Changing a nanobody against a clostridial nucleotidyltransferase domain protein

The target, a nucleotidyltransferase domain protein from Clostridia: MNSIHDILLGFSQDVKRILGDKLTKIILYGSYARGEERVNSDIDIMILTTLTEAEIEKVETTVFDLAFDYEMRYFVEISVIIKNEEHFNYWLGALPFYDNVKKEGILING

The starting nanobody, numbered sequentially along its chain: EVQLVESGGGLVQAGGSLRLSCVASGITFSKHAMAWYRQPPGNERDWVATIVKDAIYYADSVKGRFTVSRDNAKNTLYLQMNSLEPEDTATYYCWDGKRKIWGQGTLVTVSS

Co-folded model of the target and the binder:
């Protein structure tokens, strides 16, 4: 049985290999970041990137397929959201969800 | 078995050009991510470019000088490198995102 930490490191390394220098942050948030996860909790991941929304749309399916490979291999559920980092920063203070990710998120390095 | 084999490296003068190839065996190139990386002597691997379906993303340091292309019939990924500079000196690797494997690398040396 692989630890959640090992699964997330592997996933993060693969995301970095796909996005290269366009990747800025990978953030674990939600119940796993708070230590409140239950057996059926999703692993909630936010990926911040310098890519524009249009560029994100072109790569999203590939990143979602990667997440699915990890779900099938390790029997976990991974929820991925990809956002432009400037957009994320612009909406801090206005969107409670972004504030919660900033406040409670754990930065993952690949 | 699945292998990636890079070729086309060599010694070139600054301002010159090289075309690198990455040939896949045991896997048909698909719409999955493929990437070029490079490792300068004594340093970590740096991202160069990624191709995902029809989208291509470049590191800022190579944008406008390097071009990625793909020939699915030959199972080959290309990196055309123009206006080479001494800082482009590195071992260049291709990476396949489906199998998560690297090629063996091909050395590019750019002399001033």
């Amino acid at each position: 049985m692989n630890s959640i930490h090992d699964i997330l490191l592997g996933f993060s390394q693969d995301v970095k290999r796909i996005l290269g220098d366009k990747l800025t942050k990978i953030i674990l948030y939600g119940s796993y970041a708070r230590g409140e996860e239950r057996v059926n909790s999703d692993i909630d991941i936010m990926i911040l990137t310098t890519l524009t929304e249009a560029e994100i749309e072109k790569v999203e399916t590939t990143v979602f397929d990667l997440a699915f490979d990890y779900e099938m291999r390790y029997f976990v559920e991974i929820s991925v959201i990809i956002k432009n980092e400037e957009h994320f920063n612009y909406w801090l203070g206005a969107l409670p969800f972004y504030d919660n990710v900033k406040k409670e998120g754990i930065l993952i390095n690949g | 078995e699945v292998q990636l084999v890079e070729s086309g490296g060599g010694l070139v003068q600054a301002g010159g050009s090289l075309r690198l190839s990455c040939v896949a065996s045991g896997i048909t190139f698909s719409k999955h991510a493929m990437a070029w990386y490079r490792q300068p002597p004594g340093n970590e691997r740096d991202w160069v470019a990624t191709i995902v379906k029809d989208a291509i993303y470049y590191a800022d340091s190579v944008k406008g000088r390097f071009t990625v292309s793909r020939d699915n019939a030959k199972n080959t990924l290309y990196l055309q490198m123009n206006s080479l500079e001494p800082e482009d000196t590195a071992t260049y690797y291709c990476w396949d995102g489906k199998r998560k494997i690297w090629g063996q690398g091909t050395l590019v040396t750019v002399s001033s």

All structures and binding changes described here are computer predictions, not experimental observations.

What happens with V52H, Y57E and A59E in the nanobody's CDR2 loop, plus K100D in CDR3? V52 rests against target V59 and T62, while Y57 contacts target L51 and E55, hydrogen bonding to the E55 backbone. A59 grazes target D21, and K100 forms a salt bridge with target D14.

Prediction: Binding is much weaker, with no reliable placement on the target. Each new acid lands near an acidic target residue, so repulsion is plausible.

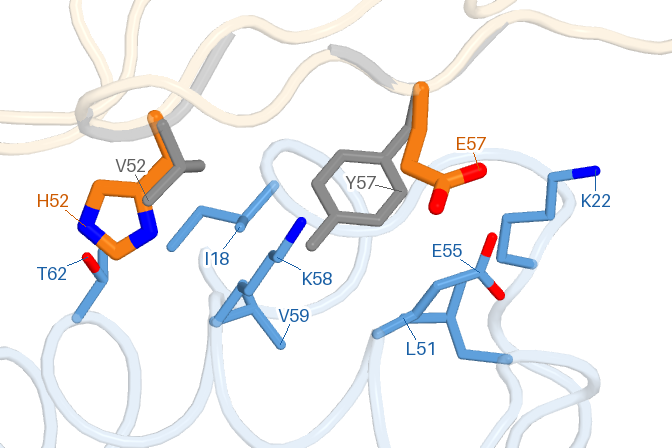
Y57E and V52H overlaid on the parent pose near target L51, E55 and V59, with old side chains gray, new ones orange and target residues blue. Here and below, any dashes link polar atoms that lie close in one sampled model; the text goes by what most predictions agree on, which may be fewer bonds.

How about A33G, K53D, W95F and K100S? A33 in CDR1 touches target I18, K53 brushes target T61, W95 in CDR3 lies against target R17 and I18, and K100 pairs with target D14.

Prediction: Affinity falls sharply, and the complex cannot be modelled with confidence. Smaller side chains around I18 and the missing lysine charge could both contribute.

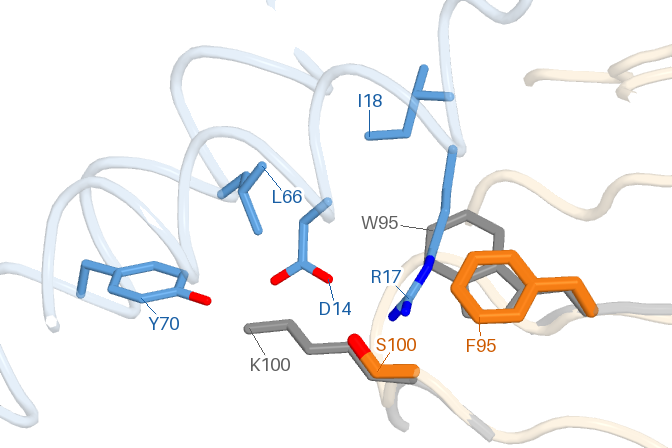
W95F and K100S overlaid on the parent pose near target D14, R17 and I18.

What does Y57E do alone? It replaces the ring that meets target L51 and E55 with an acid.

Prediction: The variant comes out far behind and has no dependable pose. This change is enough by itself, probably because glutamate suits neither the hydrophobic L51 nor the negative E55.

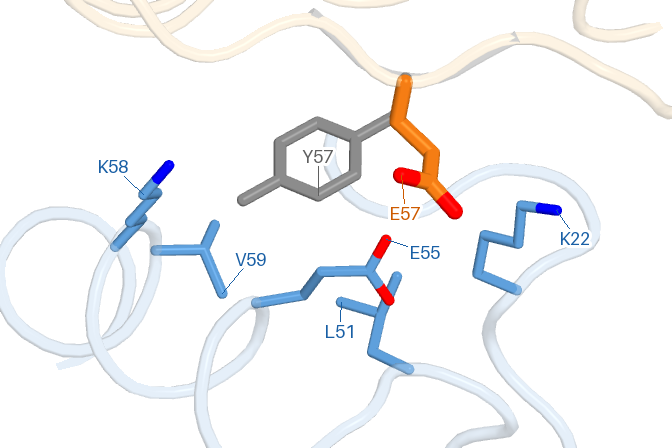
Y57E overlaid on the parent pose near target L51 and E55.

Can CDR2 take T50N, V52A, Y57M and A59V together? T50 touches target I18 and hydrogen bonds to its backbone. The others meet target V59 and T62, L51 and E55, and, faintly, D21.

Prediction: Binding weakens greatly, leaving the arrangement uncertain. Disturbing the T50 hydrogen bond or shrinking V52 may be responsible, but the effects cannot be separated.

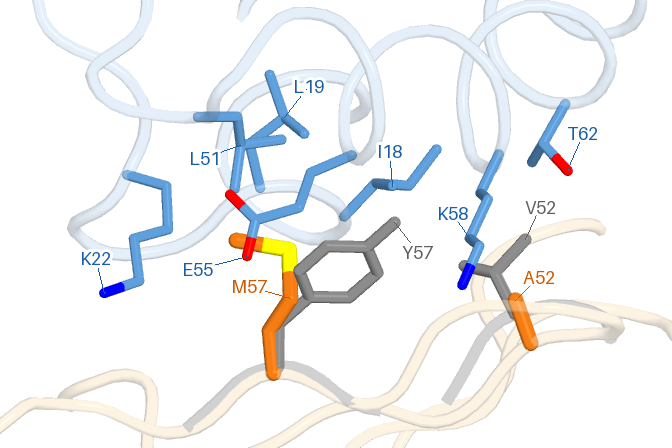
Y57M and V52A overlaid on the parent pose near target L51, E55 and T62.

What about T50N, Y57I, A59S and K100F? The original residues contact target I18, L51 and E55, D21 (lightly) and D14, respectively.

Prediction: Affinity decreases steeply, and no trustworthy pose emerges. Phenylalanine cannot form the salt bridge to D14, though any of the other changes could also matter.

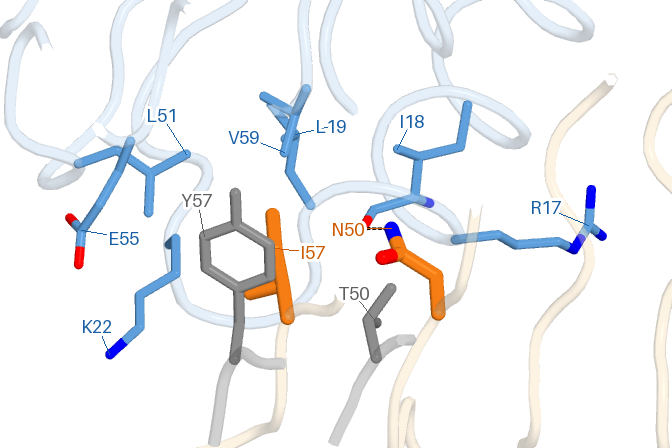
Y57I and T50N near target I18, L19 and L51.

What follows from A35D, T50M, K53S and K100A? A35 in CDR1 and K53 only skim target R17 and T61, while T50 and K100 hold target I18 and D14.

Prediction: Binding is far weaker, with no clear docking position. Methionine lacks threonine's hydroxyl and alanine lacks lysine's charge, so two polar attachments may be lost at once.

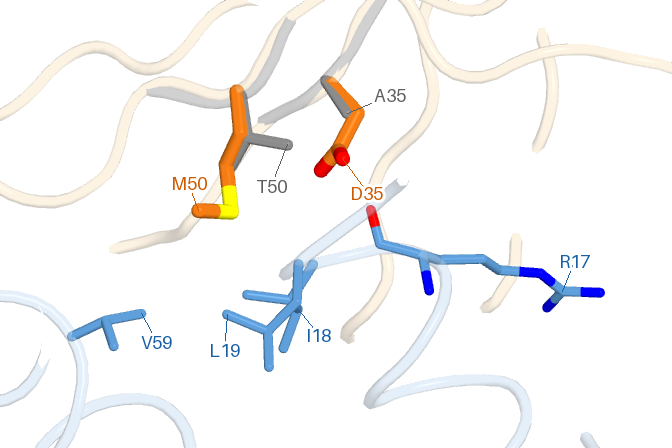
T50M and A35D overlaid on the parent pose near target R17 and I18.

How does Y57I fare alone? It gives up the tyrosine that touches target L51 and hydrogen bonds to the backbone of target E55.

Prediction: Binding is stronger, and this becomes the parent sequence. I57 settles against target L19 and L51. A branched hydrocarbon beside two leucines seems to outweigh the lost hydrogen bond, which also suggests that the other changes hurt the earlier variant containing Y57I.

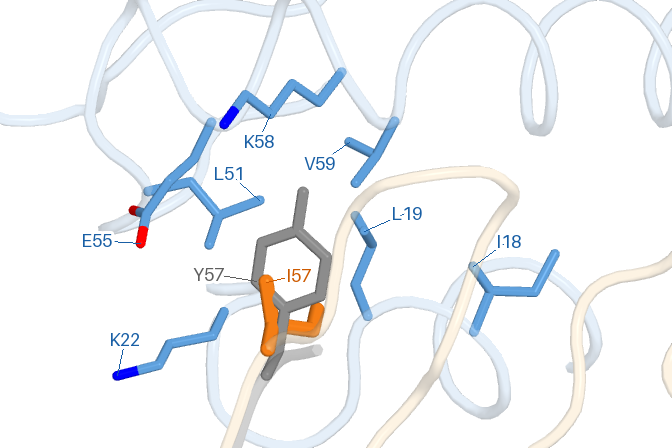
Y57I near target L19, L51 and E55.

Does I57F alter things? It puts a ring in place of the isoleucine beside target L19 and L51.

Prediction: Affinity is about the same, so I57 stays. F57 touches target L51, E55 and V59. This patch apparently accepts either shape of purely hydrophobic side chain.

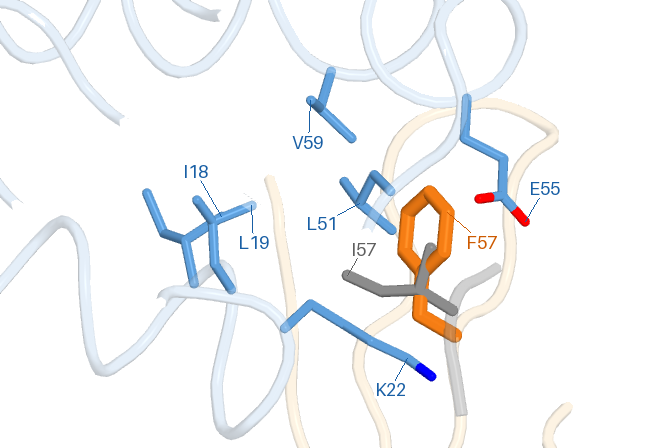
I57F near target L19, L51, E55 and V59.

What if K53N, I57R, Y58D and K100Y are combined? K53 and Y58 have marginal contacts with target T61 and K22, I57 meets the two target leucines, and K100 pairs with target D14.

Prediction: The variant falls far behind, without a credible pose. Likely causes include a charge on the hydrophobic patch and the loss of the charge facing D14.

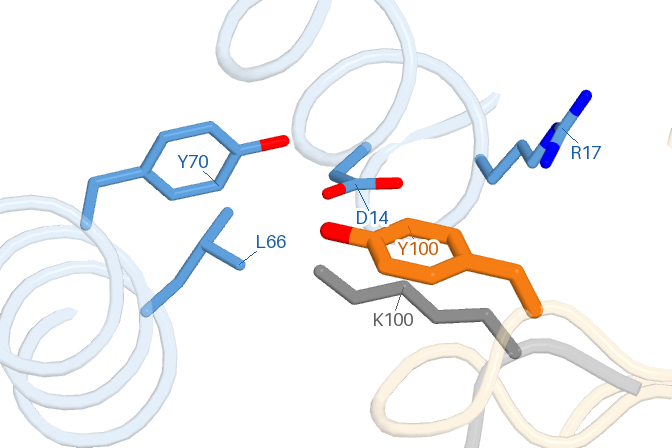
K100Y overlaid on the parent pose near target D14 and R17.

What do S30G and K31N do? Neither of these CDR1 residues touches the target consistently.

Prediction: Affinity increases, and both changes join the parent sequence. The new residues make no steady target contact either, so contacts do not explain the gain. An effect on loop shape is possible.

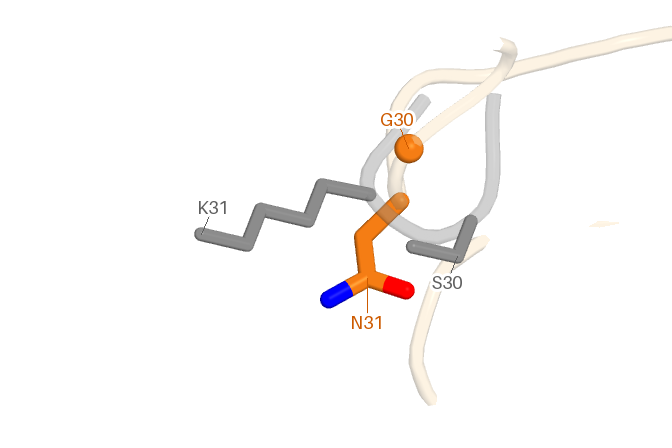
K31N and S30G, with no target residue near enough to show.

How do Y58N and K100V compare with this parent sequence? Y58 just reaches target K22, while K100 makes its salt bridge with target D14.

Prediction: Binding is much weaker. N58 still grazes K22 and nanobody I57 registers a contact with target L51, but V100 only brushes target D14 and R17. The lost salt bridge is the likelier cause, although the changes come as a pair.

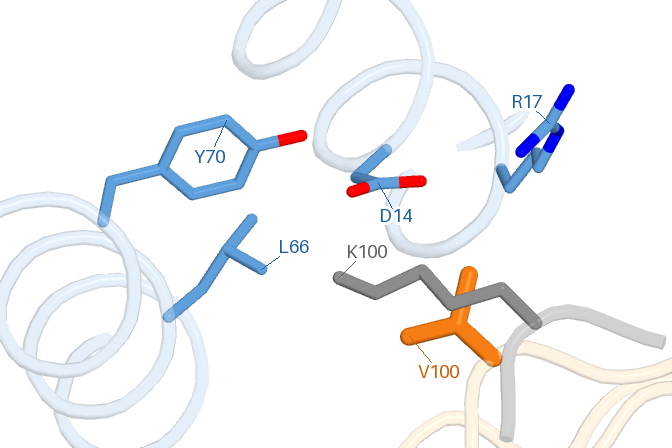
K100V near target D14 and R17.

What about V52Y with W95Q? V52 sits against target V59 and T62, and W95 covers target R17 and I18.

Prediction: Affinity drops a long way, and the pose is unresolved. Tyrosine may crowd the target helix, while glutamine offers much less nonpolar surface than tryptophan.

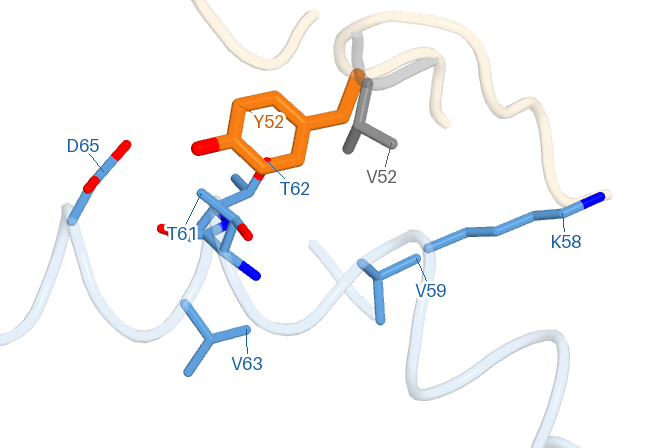
V52Y overlaid on the parent pose near target V59 and T62.

What comes of H32N and M34L in CDR1, with K53D and A55L in CDR2? In the current parent sequence only A55 has a steady contact, with target K58.

Prediction: This variant comes out ahead, and all four changes are kept. L55 touches target E55 as well as K58, while the other three stay out of steady contact. Nanobody I57 meets target L51, and V52 loses target T62. Leucine may cover the hydrocarbon stems of E55 and K58, but its share of the gain is unknown.

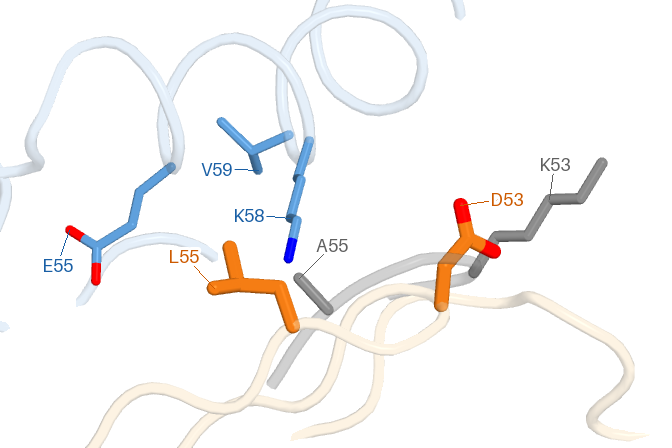
A55L and K53D near target E55, K58 and V59.

How does A33D fare? At this point A33 has only light contact with target I18 and T62.

Prediction: Binding is far weaker. D33 presses against T62, and nanobody framework residue W102 loses its contact with target R17. A charge beside the hydrophobic I18 is probably costly to bury and may shift the interface.

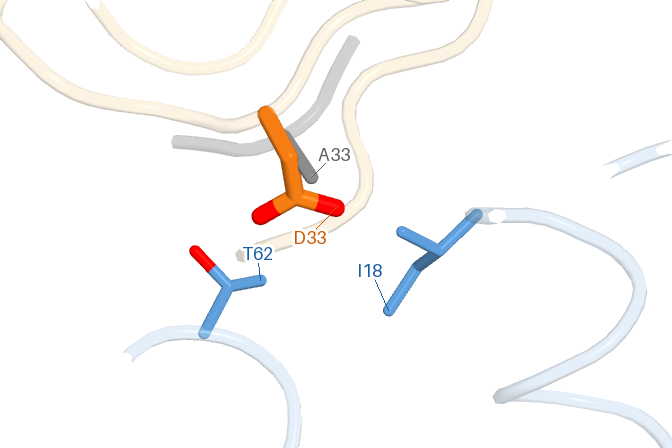
A33D near target I18 and T62.

What does Y58D do by itself? The tyrosine makes only glancing contact with target K22.

Prediction: Affinity hardly moves, and the change is not kept. D58 also just grazes K22, forming no salt bridge. Nanobody I57 gains contact with K22, while nanobody K63 brings a like charge close to it. This tolerance points further toward K100V as the trouble in the Y58N and K100V pair.

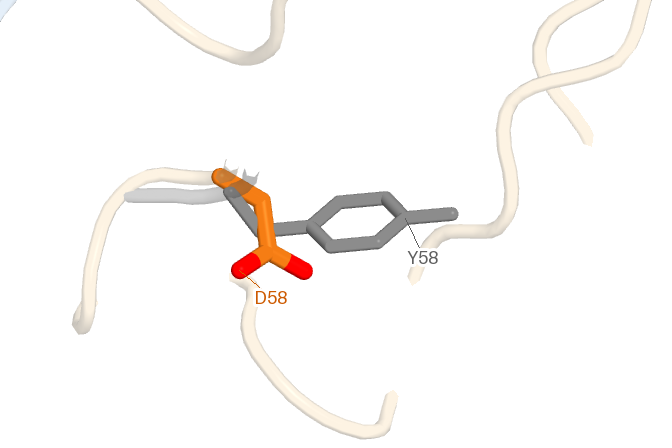
Y58D, with no target residue near enough to show.

What happens with T50I, V52I, D54A and W95E? T50 hydrogen bonds to target I18, V52 touches target V59, D54 skims target K58, and W95 lies on target R17 and I18.

Prediction: The variant lands far behind, with no convincing pose. Losing both the threonine hydroxyl and the tryptophan ring could loosen the hold around I18.

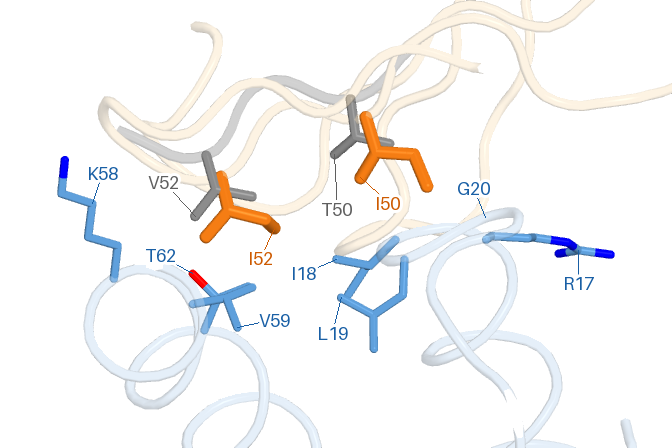
V52I and T50I overlaid on the parent pose near target I18, V59 and T62.

Does Y58F matter? It removes the hydroxyl from a ring that only brushes target K22.

Prediction: Binding is essentially unchanged, and Y58 remains. F58 has the same faint contact, as would be expected at the fringe of the interface.

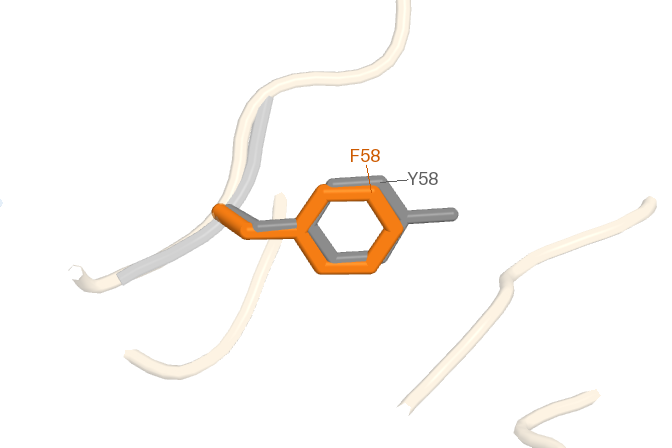
Y58F, with no target residue near enough to show.

And V52I alone? It adds one carbon to the side chain resting on target V59.

Prediction: Affinity stays level, so V52 is retained. I52 reaches both V59 and target T62, to no clear benefit. Its tolerance here suggests that the other changes caused the loss when it came with T50I, D54A and W95E.

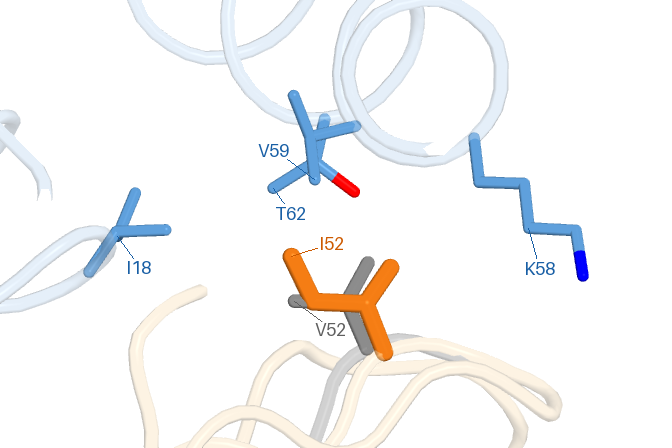
V52I near target V59 and T62.

What about A35D with L55H? A35 grazes target R17, and L55 lies along target E55 and K58.

Prediction: Binding weakens sharply, and the nanobody has no well-defined placement. Aspartate may be poorly accommodated despite the nearby arginine, or histidine may fit the helix less well than leucine.

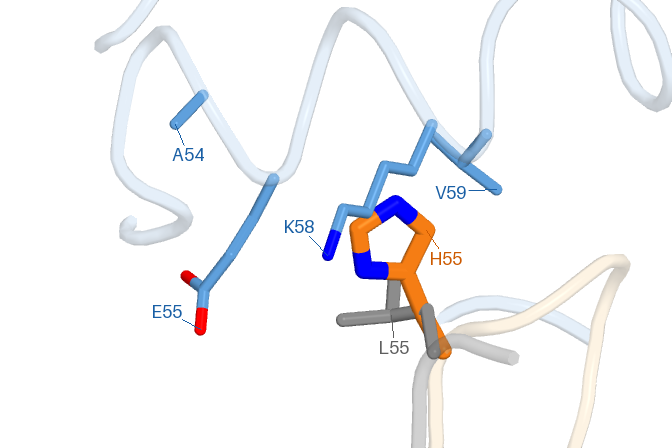
L55H overlaid on the parent pose near target E55 and K58.

The best design overall carries S30G, K31N, H32N, M34L, K53D, A55L and Y57I. Its predicted binding is much stronger than that of the starting nanobody, and its interface is modelled with confidence.

Its sequence: EVQLVESGGGLVQAGGSLRLSCVASGITFGNNALAWYRQPPGNERDWVATIVDDLIIYADSVKGRFTVSRDNAKNTLYLQMNSLEPEDTATYYCWDGKRKIWGQGTLVTVSS

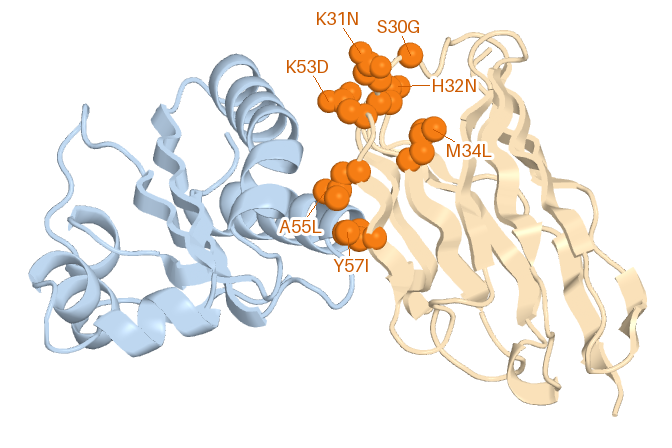
The whole final complex, with the target pale blue, the nanobody pale orange and side chains that differ from the start as orange spheres.

The predictions favor a binder that grips target R17 and I18 and the loop that follows. Nanobody W95 covers both residues, W102 adds contact with R17, and Y37 and T50 hydrogen bond to the backbones of R17 and I18, respectively. Framework W47 spans target L19 through K22. Large aromatic rings and these hydrogen bonding side chains look worth keeping, although T50 and W95 are changed only alongside other residues, and the framework contacts are never varied.

Beside this core, the predictions favor hydrophobic side chains: isoleucine or phenylalanine at nanobody position 57 against target L51, and valine or isoleucine at 52 against target V59. The best design also has leucine at 55 along target E55 and K58. Its charges meet opposite charges, with nanobody K100, D60 and K98 pairing with target D14, K22 and D69. Position 58 tolerates quite different side chains.

The clearest things to avoid are acids at nanobody positions 33 and 57, each of which greatly weakens predicted binding by itself. Replacing K100 also looks risky, since every variant that does so comes out far behind in the prediction, though always with other changes present.